The binder covered a mostly helical face of its target, the addiction module antidote protein from an unclassified Bifidobacterium. On this face, a strip of aromatic and aliphatic side chains ran beside a cluster of acidic ones and ended in a loop bearing a phenylalanine.

Target sequence: METAMKKPAPTNETFSEFNVSDYLNTKEDAENYLKEVIAEADGIEDEDEATSMIVAALGEVAKAQKKMTSIADRANVGRSSLYKSLKKGANPSFRTVYSALRELFGGASPLLPRQVA

Starting binder, a 65-residue minibinder: SLKRRKIRVLVKMQRYGLDGAALAKKPKSGKEFEEIAEKMADMSEEDAERYSKEYVKRLKREANQ

A model of the two together, with the target as the first chain:
Amino acid sequence: METAMKKPAPTNETFSEFNVSDYLNTKEDAENYLKEVIAEADGIEDEDEATSMIVAALGEVAKAQKKMTSIADRANVGRSSLYKSLKKGANPSFRTVYSALRELFGGASPLLPRQVA
Amino acid sequence: SLKRRKIRVLVKMQRYGLDGAALAKKPKSGKEFEEIAEKMADMSEEDAERYSKEYVKRLKREANQ
Repeated sequence: METAMKKPAPTNETFSEFNVSDYLNTKEDAENYLKEVIAEADGIEDEDEATSMIVAALGEVAKAQKKMTSIADRANVGRSSLYKSLKKGANPSFRTVYSALRELFGGASPLLPRQVA
Repeated sequence: SLKRRKIRVLVKMQRYGLDGAALAKKPKSGKEFEEIAEKMADMSEEDAERYSKEYVKRLKREANQ
């Protein structure tokens, strides 16, 4: 399966698709998006909701940067399994999350506090 | 690159399920998205949540007409 997960059909309308991943074209924008998602999640009391936001954001970034296959290889999981694990409500292993961060950003920099200039 | 304010609105749209293709009869343009982003970025969290719920409600009404 190569592209089916990228383009779910609208259920009852014929309109252009809005996808967050279409706006995360640079590594800088992807990293900033993930940092802002984490900041939003820090204010959410429900652990499942907060975790789900971060997991889904990682999936959106992985799609935008076209890194799903390389992340799956690094994490030693199937591509379909990775896709499912980076969706809202999923609970990926730390190995999967860290593999994604390494492929996308060279490390866990999105988890670190913002540097002061 | 995107300004932090626009990034924050992307976060809000994802959080509140405002990815709009499934909800609207009319095509969404990048310009329309940017206008929504600017409006929500200037709001308090309470106002942004209320605005997003009203926007989704409006889209559903348009889809049914």

All structures and binding outcomes here are model predictions, and experiments might show something different.

At the start, the binder's first helix laid Ile7, Leu10 and Val11 against the target's Tyr33, while Arg4, Arg8, Lys12 and Arg15 paired with the target's Glu36, Glu40 and Glu49. The binder's Met13 and Phe33 met the loop at target Phe18.

The first mutant, K12N, came out ahead in the prediction. Lys12, on the first helix, had formed a salt bridge with target Glu40, whereas the neutral asparagine kept no steady contact. The binder shifted, and its Arg8 took up Glu40. Its Gln14 and Asp19 gained hydrogen bonds to the target backbone, while Leu2 let go. With Arg15 also beside Glu40, the lysine may have been one positive charge too many. This mutant became the current lead.

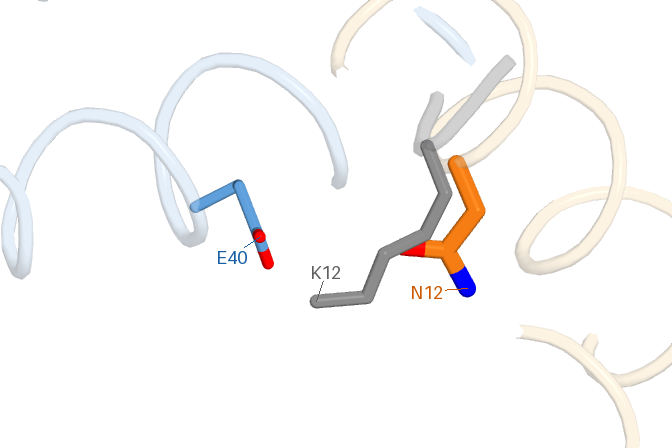
K12N beside target Glu40, with the old side chain in gray, the new one in orange and target residues in blue. Each close-up shows one of several predicted models, with close polar atoms joined by dashes; only those that persist from model to model count as bonds in the text.

R4L/R15D fell far behind in the prediction, with no reliable binding pose. These arginines, near opposite ends of the first helix, had bridged to the target's Glu36 and Glu40, and Arg15 had also rested on its Ile44 and Met53. Leucine cannot form a salt bridge, and aspartate would probably be repelled by this acidic patch, though either could have done the damage.

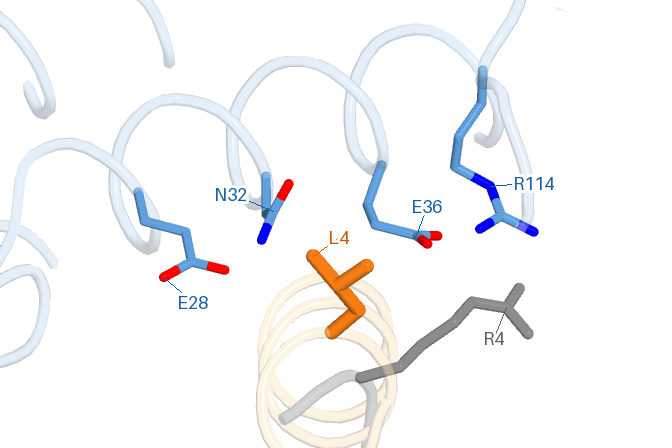
R4L laid onto the earlier design's pose, with target Glu28, Asn32, Glu36 and Arg114.

With V11I, the prediction put the mutant behind. Val11 had sat mid-helix among the target's Tyr33, Glu36, Val37 and Glu40. Isoleucine lost the Glu40 contact, and the binder's Arg8 lost its bridge to Glu36. One extra carbon was enough, suggesting that valine already filled the space.

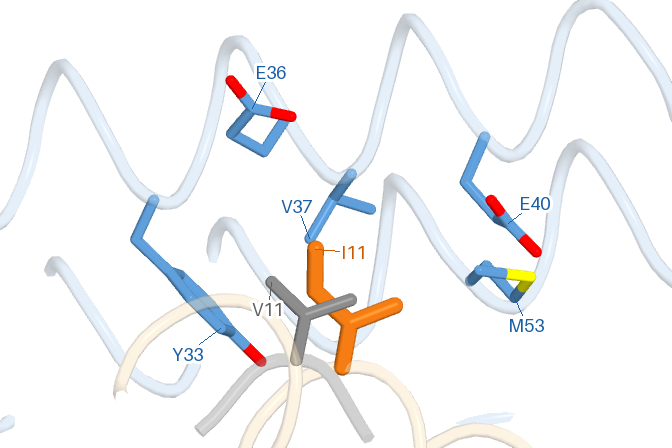
V11I among target Tyr33, Glu36, Val37, Glu40 and Met53.

R8N/K28S came out behind in the prediction as well. Arg8 had bridged the target's Glu36 and Glu40, and the shorter, uncharged asparagine held neither. In a binder loop, Lys28 had made no steady contact, and serine only grazed target Phe15. The pose moved and backbone hydrogen bonds to the target loop were lost, but the missing arginine seemed the likelier cause.

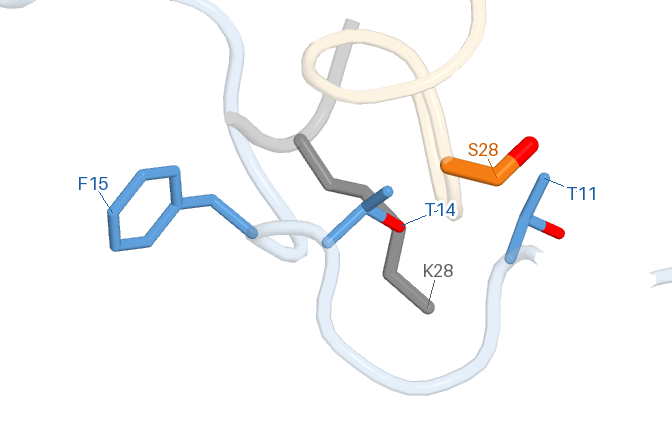
K28S near target Thr11, Thr14 and Phe15, with the old binder laid onto the new pose.

The prediction placed K3R/D19E ahead. Near the start of the first helix, Lys3 had paired with target Glu28, and arginine paired with Asp29 instead. Binder Asp19, in a loop, had bonded to the backbone of target Val20 but lay near the like charge of Glu60; glutamate made no steady contact. As the binder resettled, its Lys6 met target Tyr23, its Leu10 reached Phe18, and its Ser29 bonded to the Phe18 backbone. The new pairing, the eased repulsion or both may have helped, and both mutations joined the current lead.

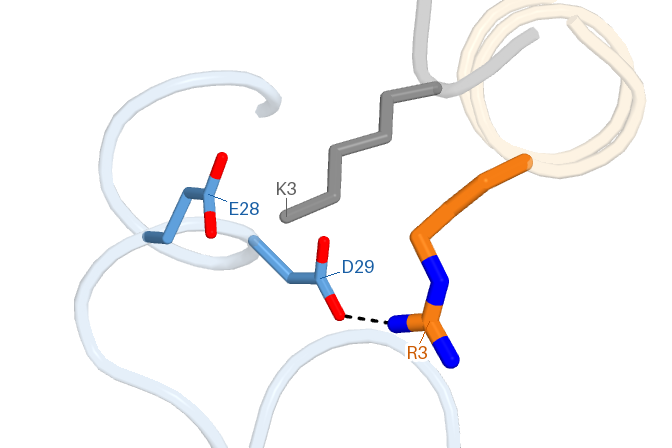
K3R with target Glu28 and Asp29.

A24R/F33S landed far behind in the prediction and could not be docked convincingly. Ala24, on the second helix, and Phe33, on the third, had both touched target Phe18, with Phe33 also meeting Tyr23. Serine removed a ring from this aromatic cluster while arginine brought bulk and charge to its edge, and either might have disrupted it.

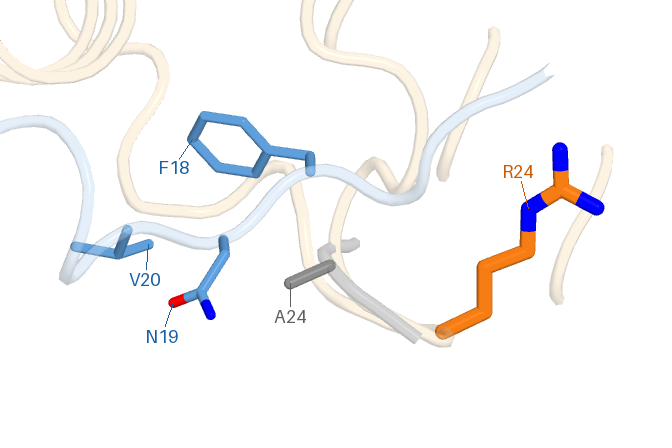
A24R laid onto the earlier design's pose, near target Phe18, Asn19 and Val20.

For R3A/K31I, the predicted result was far behind the current lead. Alanine gave up the salt bridge from Arg3 to target Asp29. On the third helix, Ile31 no longer made the backbone hydrogen bond that Lys31 had made with target Ser16. The binder moved, and its Lys6, Leu10 and Ser29 lost their recently gained contacts, as if anchors at separate edges of the site had loosened together.

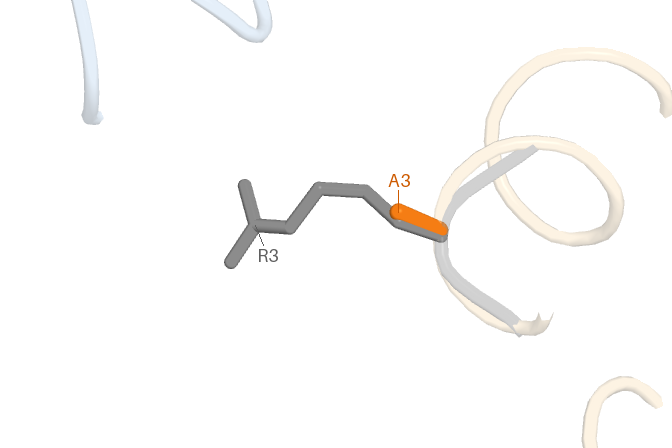
R3A, with the old binder laid onto the new pose and no target residue close enough to draw.

K6F/Q14P came out far behind in the prediction, without a dependable pose. Lys6 had leaned on target Tyr23, and Gln14 on Met53. Phenylalanine could in principle suit a tyrosine neighbor, but proline lacks the backbone NH that a helix needs. Distortion of the main binding helix was therefore a plausible, though unisolated, cause.

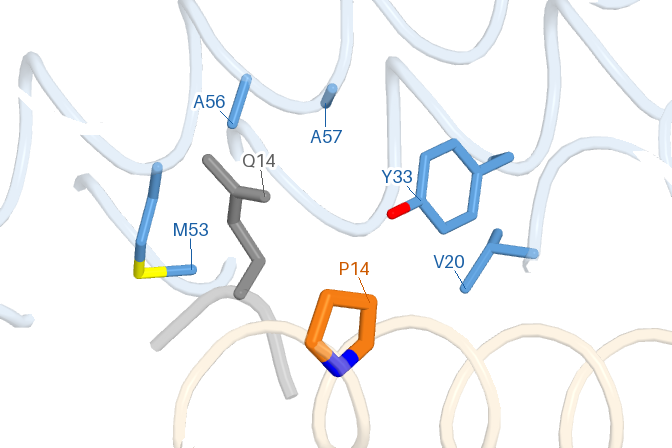
Q14P with target Val20, Tyr33, Met53, Ala56 and Ala57.

K25Y, too, finished far behind in the prediction, and its placement was uncertain. Lys25, on the second helix, had only brushed target Glu17. Tyrosine removed a positive charge near that acid and added a rigid ring, but so faint a contact did not explain so large a loss.

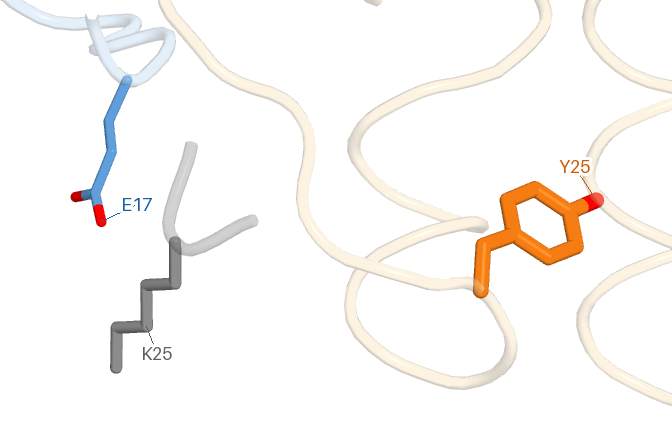
K25Y laid onto the earlier design's pose, beside target Glu17.

The prediction left V11L/G30S far behind. Of valine's target neighbors, leucine kept only Tyr33. Gly30, on the third helix, had bonded backbone to backbone with target Ser16, whereas serine bonded to the backbone of Tyr23 in a shifted pose. The binder's Leu10 also came off Tyr33. This echoed the crowding inferred for isoleucine at position 11, although the serine may have contributed.

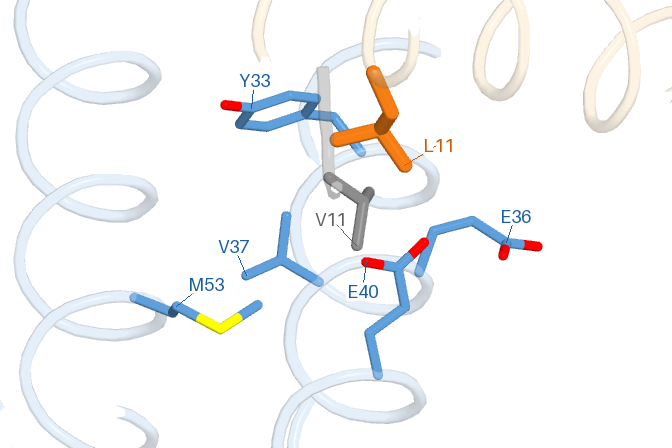
V11L with target Tyr33, Glu36, Val37, Glu40 and Met53.

M13V/L23M ended up far behind in the prediction. Both original side chains, on the first and second helices, had lain against target Phe18. Val13 kept that contact and added Val20, but Met23 met Glu17 instead. The binder shifted, losing hydrogen bonds from its Ser29 and Gly30 to the target loop. Staying hydrophobic was not enough, perhaps because shape mattered around Phe18.

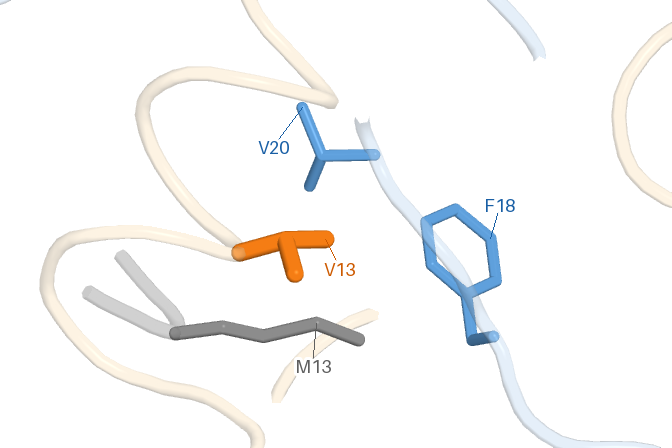
M13V beside target Phe18 and Val20.

A24K/P27L came out behind in the prediction. Lys24 lay against target Glu17, where alanine had touched Phe18. Leucine, replacing a loop proline with no steady contact, reached Phe18 in its place. Both pairings looked chemically reasonable, but the loss of binder Ser29's hydrogen bond and of Leu10's contact with target Tyr23 may have outweighed them.

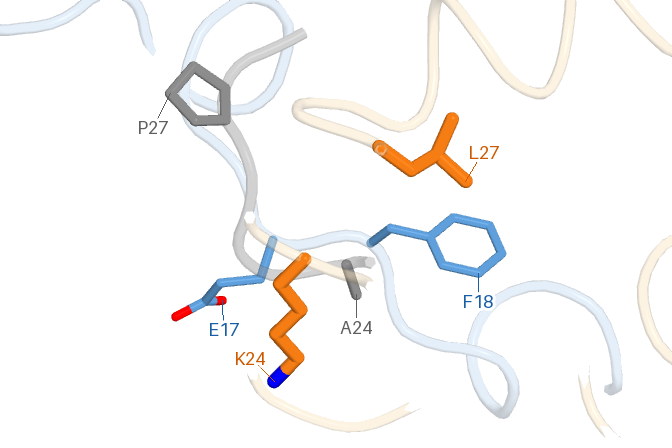
A24K/P27L near target Glu17 and Phe18, with the old binder laid onto the new pose.

Next, L10V/A24N dropped far behind in the prediction and yielded no trustworthy complex. Leu10 had spanned the target's Phe18, Tyr23 and Tyr33 at the heart of the interface. Valine was probably too short to do the same, while asparagine put a polar group where Ala24 had met Phe18.

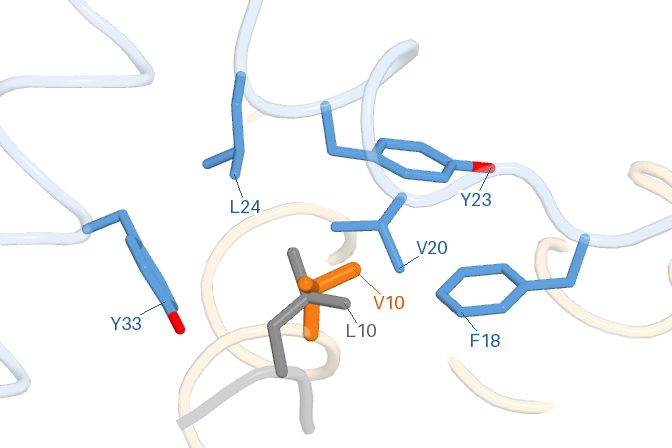
L10V laid onto the earlier design's pose, with target Phe18, Val20, Tyr23, Leu24 and Tyr33.

A22L was predicted to come out far behind. Ala22, on the second helix, had made no steady contact, and leucine reached the target's Phe15 and Glu17. However, the binder shifted, bringing its Glu19 near the like charge of target Glu60 and breaking contacts made by its Lys6, Leu10 and Ser29. The new hydrophobic contact apparently cost a better overall fit.

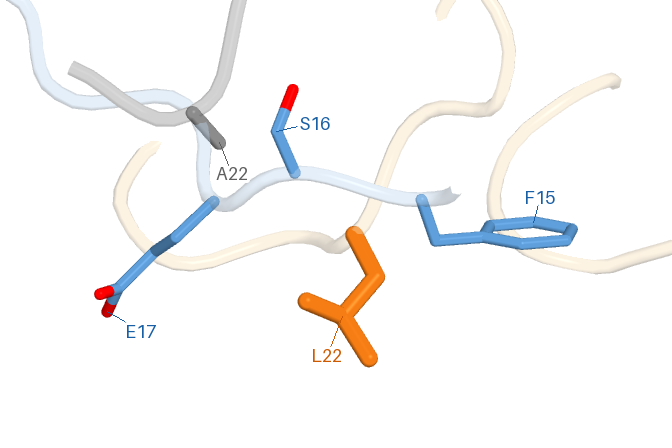
A22L with target Phe15, Ser16 and Glu17, the old binder laid onto the new pose.

In the prediction, M13W/A24Y trailed far behind, with no credible pose. Met13 and Ala24 had both touched target Phe18. Aromatic rings can stack favorably, but adding such large ones together probably overfilled the space around it.

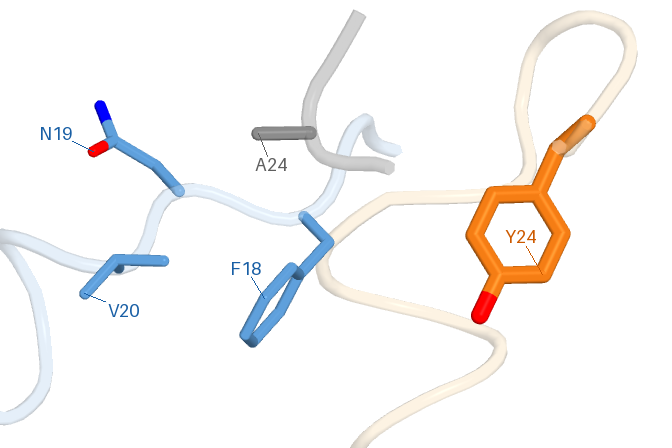
A24Y laid onto the earlier design's pose, near target Phe18, Asn19 and Val20.

P27A/K28E likewise came out far behind in the prediction. In this binder loop, Ala27 gained a glancing contact with target Phe15, while Glu28 lost the light touch that lysine had on Phe15 and Ser16. Binder Lys6 also left target Tyr23. These small changes hardly accounted for the result; a looser loop or added negative charge facing an acidic target might have.

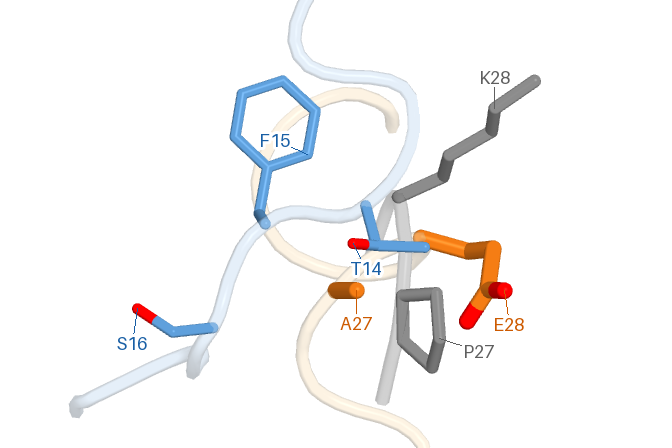
P27A/K28E near target Thr14, Phe15 and Ser16.

N12K, which restored the starting residue, came out far behind in the prediction. Asn12 had just skimmed target Glu40, and with lysine the complex could not be placed reliably. This agreed with the earlier preference for asparagine, though the contacts did not explain why lysine now fared so poorly.

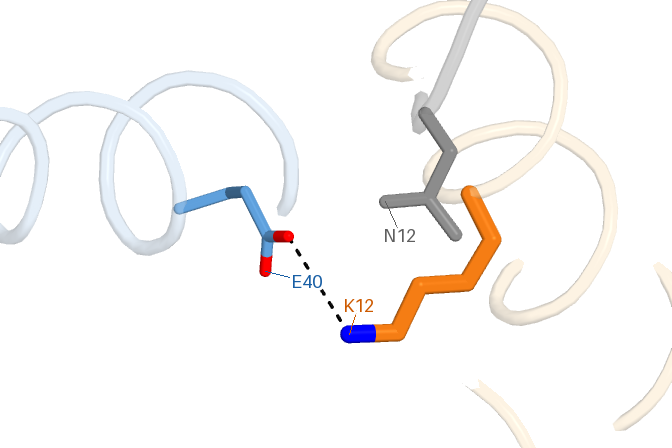
N12K beside target Glu40.

G20P/A63L came out far ahead in the prediction. Gly20, at the start of the second helix, had only grazed the target's Phe18 and Val20, whereas proline settled against Val20. Proline is often well tolerated in a helix's first turn, where it can stiffen the backbone while offering a hydrophobic ring. Position 63, on the fourth helix, made no steady contact before or after. Elsewhere, binder Glu34 gained contact with target Tyr23 as Leu10 lost it. Proline seemed the likelier contributor, but neither mutation was tested alone, and both were kept.

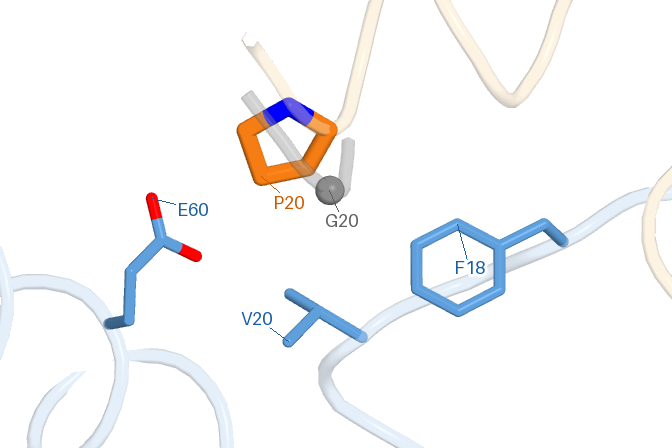
G20P with target Phe18, Val20 and Glu60.

That mutant was the best overall. It carried K3R/K12N/D19E/G20P/A63L and stood far ahead of the starting binder in the prediction, with a confidently modelled interface.

Final binder: SLRRRKIRVLVNMQRYGLEPAALAKKPKSGKEFEEIAEKMADMSEEDAERYSKEYVKRLKRELNQ

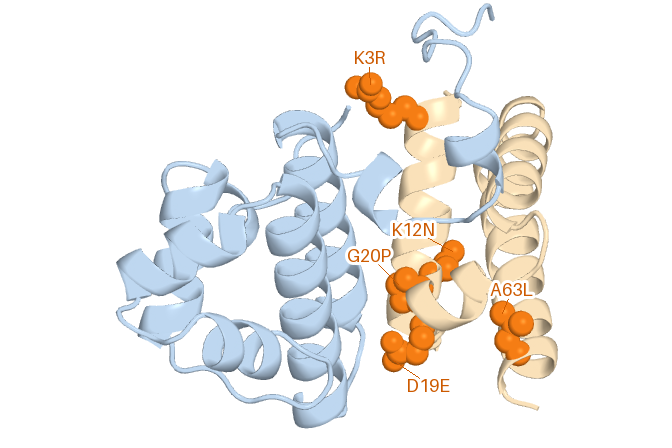
The final complex, with the target in pale blue, the binder in pale orange and side chains that differ from the start as orange spheres.

For this target, the predictions favored a helix with a closely fitted hydrophobic center and positive charges alongside. Binder Leu10 covered the target's Phe18, Val20, Leu24 and Tyr33, with Ile7 and a compact Val11 also against Tyr33. Arginines at binder positions 3, 4, 8 and 15 met the target's Glu28, Asp29, Glu36, Glu40 and Glu49, yet position 12 did better with neutral asparagine than with lysine. Binder Gln14 supplied a hydrogen bond to target Tyr33.

Around target Phe18, the predictions favored keeping the binder's Met13, Leu23 and Phe33, the backbone hydrogen bond from Ser29, and a small residue at 24, with Pro20 against target Val20. Much of this evidence came from paired mutations, so single positions remained uncertain. The changes to avoid were added bulk at binder positions 11, 22 and 24, tyrosine at 25, proline within the main helix, and removing or reversing the charges that held the target's acidic side chains.